# A nanobody against a DUF4440 protein, substitution by substitution

The starting design was a 118-residue nanobody, set against a DUF4440 domain-containing protein from Actinomycetes mainly through its CDR1 and CDR3 loops. All structures here, and all gains, losses and neutral effects, were computed rather than measured. Residues are numbered sequentially along each chain, not by an antibody convention.

Target: MSDSDLQEIRDVVARIEHAQHGELVEEFVSLFRADAVWTTGHGKRLYGRDAIAEFTAGVLPGSTAEGTATYEVDRVLFLRPDVAAVTVRQQYRSRSGAETAAGAPMYVMTKEDGRWLLAANQNTIVVGSA

Starting nanobody: QVQLVETGGGLVQAGGSLRLSCATSGFTIKYHTVGWYRQAPGKERELVASIDTDGDTDYADSVKGRFTISRDNAKNTISLEMNSLKPDDTAVYYCNIINAEFFISSNWGQGTQVTVSS

Here is the predicted structure of the unmutated complex.
């Protein structure tokens, strides 16, 4: 691993947060590989970036009306120099700042042509966090 | 702005039936697990039925076999068919998203009153 790779991975997670806060569908979808898999917090499987784009277009617009989520990198485990498993602490807050729900996603990322991309995302709702 | 409008409540005799409807706007229900809750006076709001994006349903033990939840993604509506109603079913009924990707709704509709007389 390198300090550059760690920073780039943190930057991808920061872009996820930025895209959520700005309801930026194309920005969010651009972070995924074409063949990426996303398992939602409710267990729905989205196979490929086209499915991810359709889902994101359906749920991301309007999502900040009542609050937002922060995304903090917890740990980065390099499986290979160009493959990482990334754990994230996700905290939802209302517009008044009250903590409303939490998540613990894991992202598998690969470095493709000098860019870290999401290959597999597993969202996890933290039970009892609300 | 997320809005939820519950209709279909009323006064019914024990053993009777009602069908509740929930019109939603400001989000698309297709991608969310949604449900019906109820709140009797002095009690906490409780989930009584849910239906996920694949159409799989779950029910509270107290209503299992008597209540049926359904969804119409094209009309953005959620329904609750209530049969064999009991006085203990008396409550205000609410619909909402249970949990949503990117999105936590704290917004509730006015609800619809269901009153079951003996």
């Amino acid at each position: 691993m390198s300090d550059s790779d760690l920073q780039e991975i943190r930057d991808v997670v920061a872009r996820i947060e930025h895209a959520q806060h700005g309801e930026l569908v194309e920005e969010f979808v651009s972070l995924f590989r074409a063949d990426a898999v996303w398992t939602t917090g409710h267990g729905k499987r989205l196979y490929g970036r086209d499915a991810i784009a359709e889902f994101t277009a359906g749920v991301l617009p309007g999502s900040t009306a009542e609050g937002t989520a922060t995304y903090e990198v917890d740990r980065v485990l390099f499986l290979r120099p160009d493959v990482a498993a990334v754990t994230v602490r996700q905290q939802y807050r209302s517009r008044s700042g009250a903590e409303t729900a939490a998540g613990a996603p894991m992202y598998v990322m690969t470095k493709e042509d000098g860019r870290w991309l999401l290959a597999a995302n597993q969202n996890t709702i933290v039970v009892g966090s609300a | 702005q997320v809005q939820l409008v519950e209709t279909g409540g009323g006064l019914v005799q024990a053993g009777g039936s009602l069908r509740l409807s929930c019109a939603t706007s400001g989000f698309t229900i297709k991608y969310h697990t949604v449900g019906w809750y109820r709140q009797a006076p002095g009690k906490e709001r409780e989930l009584v039925a849910s239906i996920d994006t694949d159409g799989d349903t779950d029910y509270a033990d107290s209503v299992k076999g008597r209540f049926t939840i359904s969804r119409d993604n094209a009309k953005n509506t959620i329904s609750l068919e209530m049969n064999s109603l009991k006085p203990d079913d008396t409550a205000v009924y609410y619909c909402n998203i249970i949990n949503a990707e990117f999105f936590i709704s704290s917004n509730w509709g006015q609800g619809t009153q269901v009153t079951v007389s003996s």

CDR1 lay against a target helix, where the binder's K30 formed a salt bridge with E54, and Y31 and H32 met the surface around V59. CDR3 made the remaining contacts. Its N99 sat by the target's H42, E101 reached G41 and N123, F102 nestled among largely hydrophobic residues, and the following stretch ran past the target's S63, Y92 and E66. Each mutant was made from the best design so far, the template, and compared with it.

## 1. F103->Y

The binder's F103, in CDR3, rested against S63 in a target loop. With tyrosine there, the mutant scored about level with the template, which was kept. The model could not place the complex reliably, so the role of the added hydroxyl remained unclear.

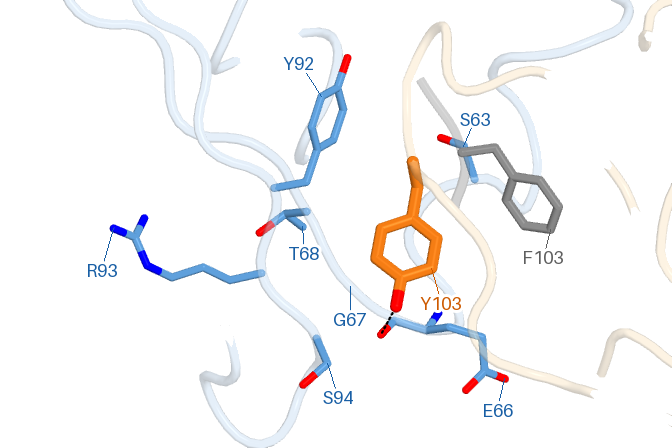
F103->Y near target S63, E66 and Y92, with the old side chain gray, the new one orange and target residues blue. Only one of the repeated predictions is pictured each time, with dashes for its possible hydrogen bonds; the discussion ignores those that don't recur across predictions.

## 2. F102->Y and F103->S

Both CDR3 phenylalanines were replaced. F102 had lain among the target's Q20, F28, W38, V59 and L60, and F103 beside S63. The pair was predicted to be damaging and gave no dependable structure. Burying a hydroxyl at 102 may have been costly, but so may losing the ring at 103.

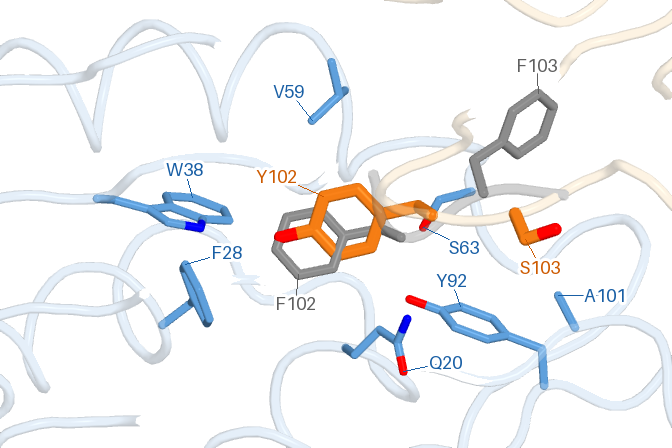
F102->Y and F103->S, with target Q20, F28, W38, V59 and S63.

## 3. E101->D

This substitution shortened an acidic CDR3 side chain by one carbon. E101 had touched the target's W38, T40, F55 and N123, with hydrogen bonds to N123 and the G41 backbone. The modelled interface improved, and the mutant became the template.

Aspartate kept both hydrogen bonds while no longer pressing against N123. The binder's F102 gained a backbone hydrogen bond to target Y92, and T33 picked up a contact with H42 as N99 lost one. The shorter side chain probably let the loop settle more comfortably around the same polar partners.

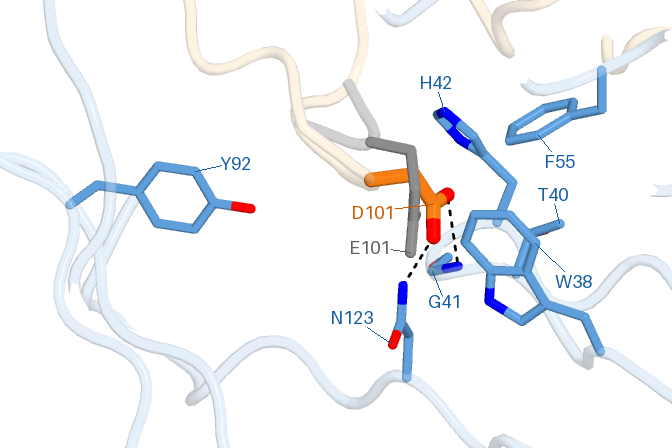
E101->D among target W38, T40, G41, F55 and N123.

## 4. Y31->F and S105->R

In the template, Y31 of CDR1 covered the target helix at E54, F55, G58 and V59, while S105 of CDR3 only grazed E66. Predicted affinity was higher with the two substitutions, and both were carried forward.

F31 stayed on F55, G58 and V59, and R105 formed a salt bridge with E66. The binder's N107 also came against E66, and F103 reached G62. A less polar ring on the helix and a positive charge beside a glutamate both made chemical sense, though this mutant could not separate their effects.

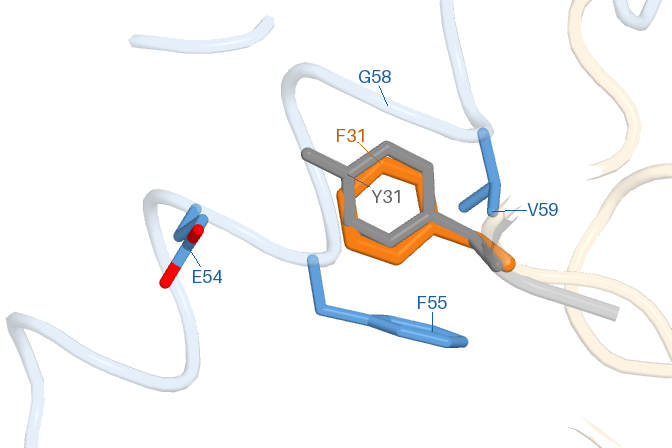
Y31->F beside target E54, F55, G58 and V59.

## 5. F103->M

The binder's F103 now touched the target loop at G62 and S63. The methionine mutant scored above the template and replaced it. M103 touched only S63, so added contact did not explain the gain. A flexible side chain may simply have suited this loop better than a rigid ring.

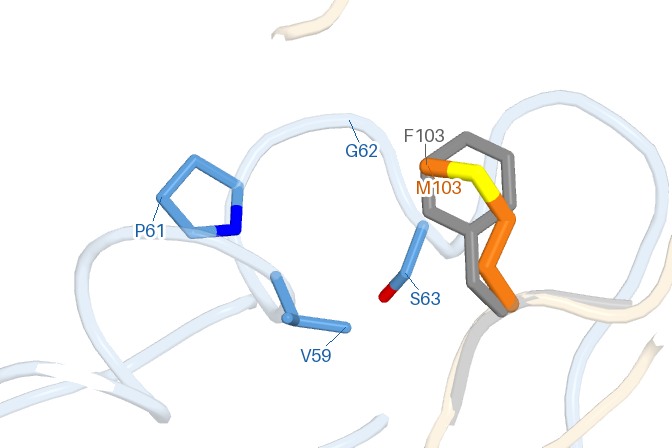
F103->M by target P61, G62 and S63.

## 6. M103->F and I104->R

Phenylalanine returned to position 103, by target S63, and arginine replaced I104, which had leaned on the target's strand residues Y92, T100 and A101. By the model, this mutant was much less likely to bind.

R104 still reached Y92 and A101 and hydrogen-bonded to the T100 backbone, but the binder's T33 lost its hydrogen bond to H42, and A100 left G41 and H42. Undoing the previous gain presumably cost something, and a long, charged side chain may have been a poor replacement for compact isoleucine.

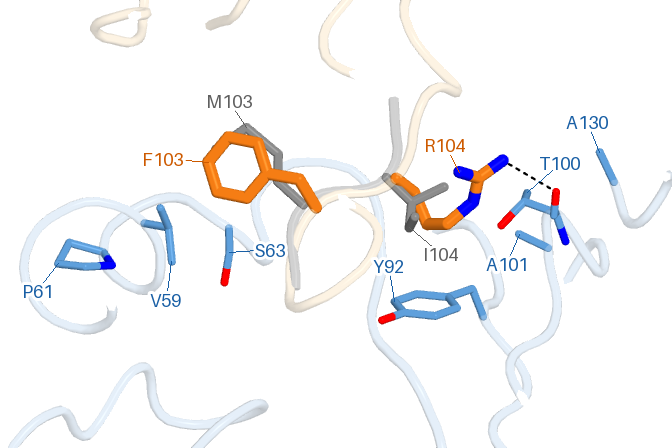
M103->F and I104->R, with target S63, Y92, T100 and A101.

## 7. A100->V

The binder's small A100, in CDR3, was tucked against the target's G41 and H42. Valine lowered predicted affinity. It kept those contacts, reached I125 and made a backbone hydrogen bond to N123, but the binder's R105 no longer lay against E66, and F102 traded its packing on Q20 for a backbone hydrogen bond. The extra bulk seemed to shift the rest of the loop.

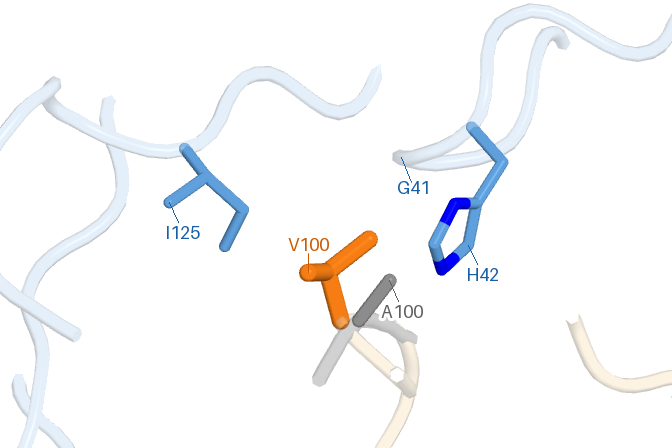
A100->V next to target G41, H42 and I125.

## 8. A100->L

Leucine was next to replace the alanine beside target G41 and H42. The mutant scored below the template. L100 left both residues for I125 and a backbone hydrogen bond to Y92. The binder's D56 gained a salt bridge to K44, but T33 lost its hydrogen bond to H42. As with valine, the likeliest reading was too little room for a larger side chain.

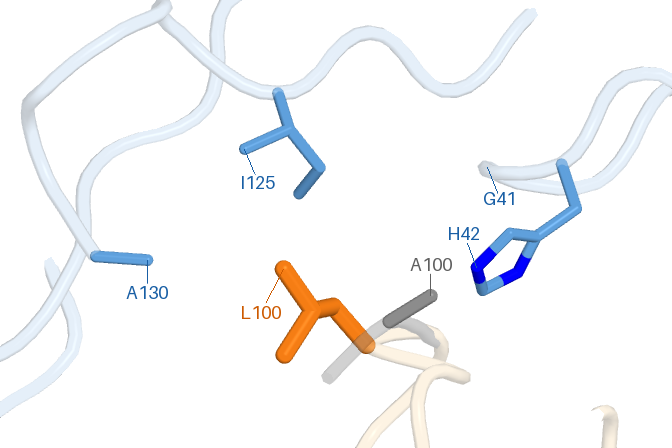
A100->L with target G41, H42, I125 and A130.

## 9. D101->I

Isoleucine replaced the binder's D101, which sat against target T40 and F55 and hydrogen-bonded to G41 and N123. The substitution was predicted to be severely damaging, and no convincing arrangement of the complex emerged. A hydrocarbon side chain cannot accept hydrogen bonds, so it probably left those polar partners unsatisfied.

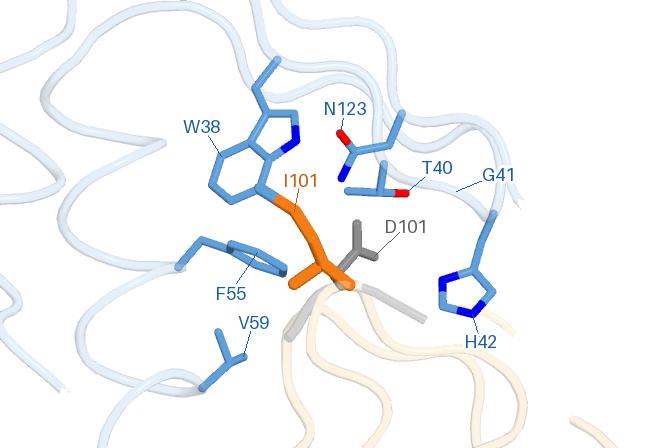
D101->I among target T40, G41, F55 and N123.

## 10. F31->Y

This substitution alone restored the hydroxyl to the CDR1 ring lying over target E54, F55, G58 and V59. The modelled interface deteriorated sharply. Y31 held only F55 and V59, while the binder's D52 lost its salt bridge to K44 and I98 came away from H42, though a few new contacts appeared elsewhere.

The hydroxyl apparently kept the ring from lying close along the helix. This suggested that Y31->F had contributed to the gain in mutant 4.

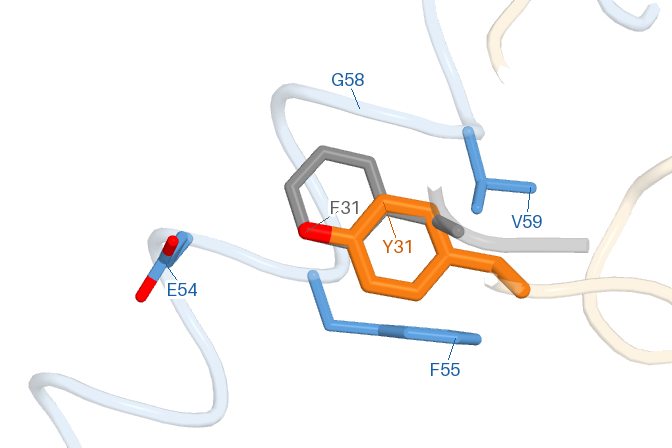
F31->Y against target E54, F55, G58 and V59.

## 11. N107->L

At the end of CDR3, N107 touched target E66 and hydrogen-bonded to it through both backbone and side chain. Leucine was predicted to be tolerated, with no clear gain, so the template stood. L107 kept the contact and the backbone bond, implying that the side-chain bond mattered little.

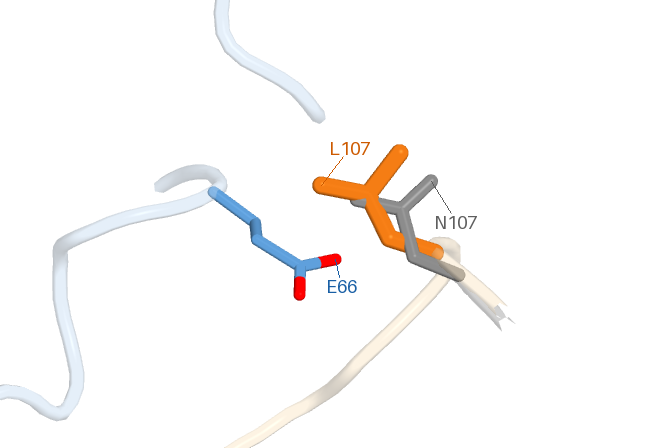
N107->L beside target E66.

## 12. F31->L and H32->G

Two CDR1 residues were made smaller: F31, spread over the target helix from E54 to V59, and H32, which just brushed V59. The mutant scored far below the template, and its position on the target was uncertain. Leucine may have covered the helix poorly, or glycine may have loosened the loop.

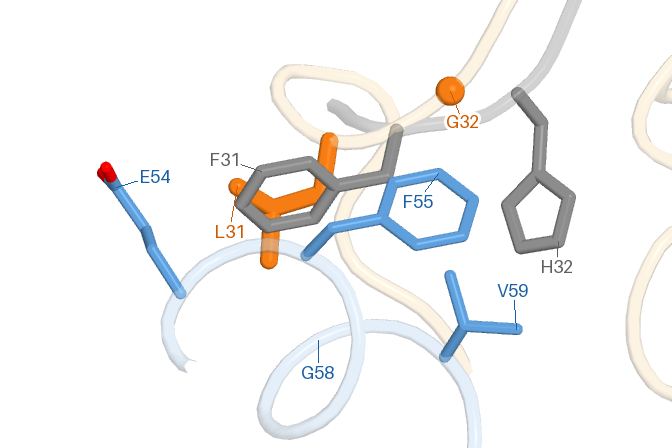
F31->L and H32->G near target E54, F55, G58 and V59.

## 13. T53->Y and A100->T

T53 in CDR2 had made slight contact with target K44, and A100 in CDR3 had fitted against G41 and H42. Predicted affinity was much lower for the double mutant. Y53 only skimmed K44 and F55, and the new threonine at 100 hardly met H42 and Y92. This fitted the idea of limited room at 100, although the bulky tyrosine could have shared the blame.

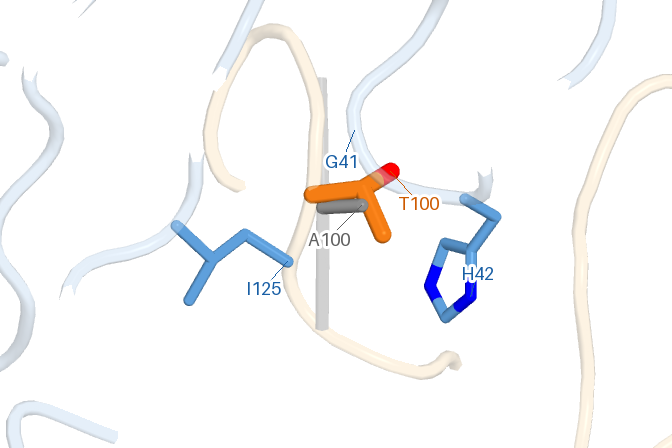
A100->T with target G41, H42 and I125.

## 14. D54->G and R105->A

These substitutions each removed a salt bridge, one from the binder's D54 in CDR2 to target K44, the other from R105 to target E66. The mutant was far less likely to bind, by the model, and had no well-defined placement. The charge pairs probably helped to orient the nanobody, but their individual worth was unresolved.

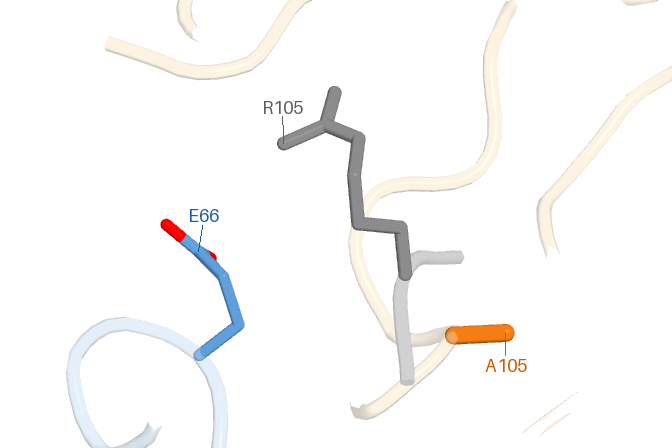
R105->A beside target E66.

## 15. D101->S

Serine was tried in place of the CDR3 aspartate that bonded to target G41 and N123. The mutant fell far below the template in score and yielded no trustworthy structure. Serine is polar but short and uncharged, so together with the isoleucine result this pointed to a need for the carboxylate.

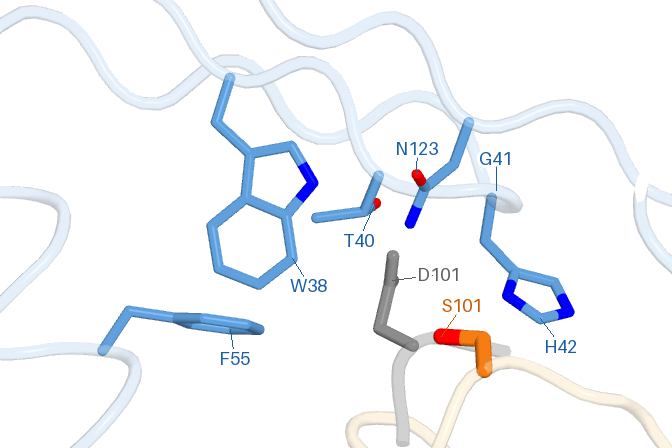
D101->S among target T40, G41, F55 and N123.

## 16. F31->S and N107->P

Serine replaced the binder's F31 on the target helix, and proline replaced N107 beside target E66. The combination was predicted to be highly damaging, leaving no reliable model to inspect. Either could have been responsible, since serine offers little hydrophobic surface and proline has no backbone NH to donate a hydrogen bond.

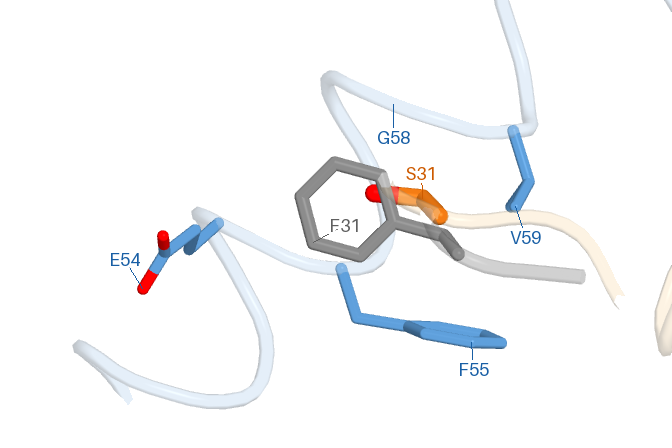
F31->S by target E54, F55, G58 and V59.

## 17. I104->P

Proline went into CDR3 where I104 had met the target's Y92, T100 and A101. The modelled interface deteriorated greatly. P104 retained only Y92, the binder's A100 lost G41 and H42, and R105 no longer rested against E66. Proline's constrained backbone probably distorted the loop on both sides.

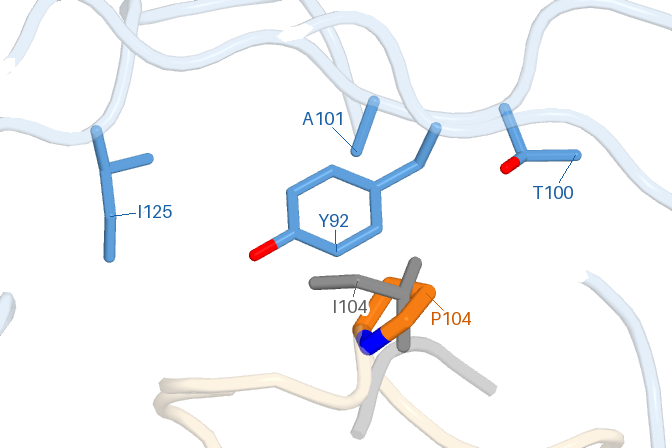
I104->P with target Y92, T100, A101 and I125.

## 18. T33->L and T53->S

T33 in CDR1 had touched and hydrogen-bonded to target H42, while T53 in CDR2 lay at the fringe of K44. The pair was predicted to be advantageous, and both substitutions were kept.

L33 rested on H42 without the hydrogen bond, S53 remained marginal to K44, and the binder's T28 gained a contact with G58. Leucine may have covered the histidine ring better, but neither substitution was tested alone.

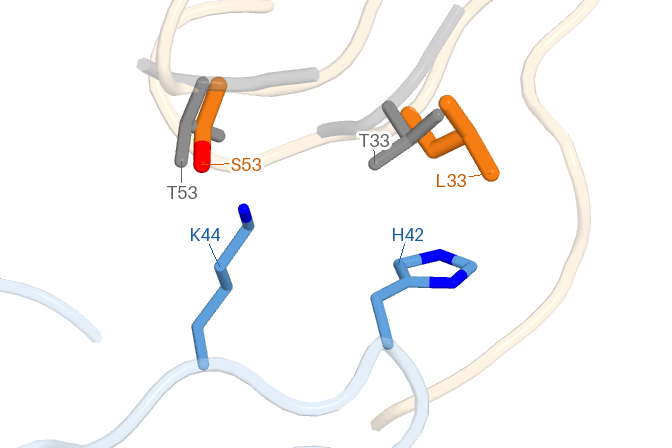
T33->L and T53->S, with target H42 and K44.

## The final design and what the target wants

Mutant 18 was the best overall, carrying Y31->F, T33->L, T53->S, E101->D, F103->M and S105->R. It scored far above the starting design, although confidence in its predicted interface was only moderate.

Final nanobody: QVQLVETGGGLVQAGGSLRLSCATSGFTIKFHLVGWYRQAPGKERELVASIDSDGDTDYADSVKGRFTISRDNAKNTISLEMNSLKPDDTAVYYCNIINADFMIRSNWGQGTQVTVSS

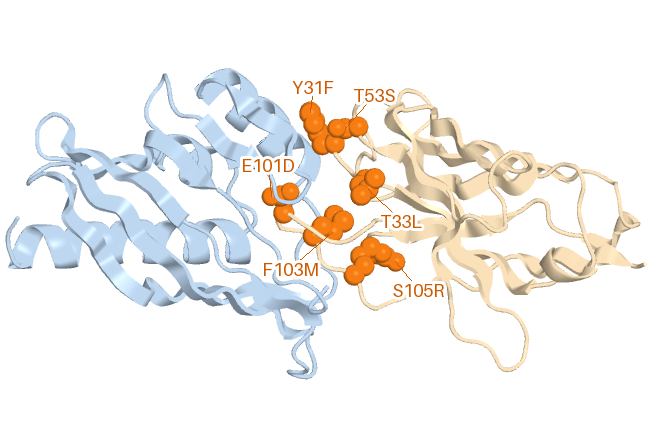
The final complex, with the target pale blue, the binder pale orange and side chains that differ from the start as orange spheres.

The predictions favored a CDR3 with a small alanine at 100, an aspartate at 101 to meet the target's G41 and N123, and phenylalanine at 102 among F28, W38, V59 and L60. Methionine was preferred at 103, and isoleucine served at 104 against target Y92. In CDR1, phenylalanine at 31 suited the helix around F55 and V59, and leucine at 33 was compatible with H42.

Around these contacts, the best model paired opposite charges: binder K30 with target E54, D52 and D54 with K44, and R105 with E66. Position 107 accepted leucine, keeping its backbone bond to E66. The predictions argued against bulk at 100, losing the carboxylate at 101, a hydroxyl on the ring at 31, proline at 104, and removing the charges at binder positions 54 and 105 together.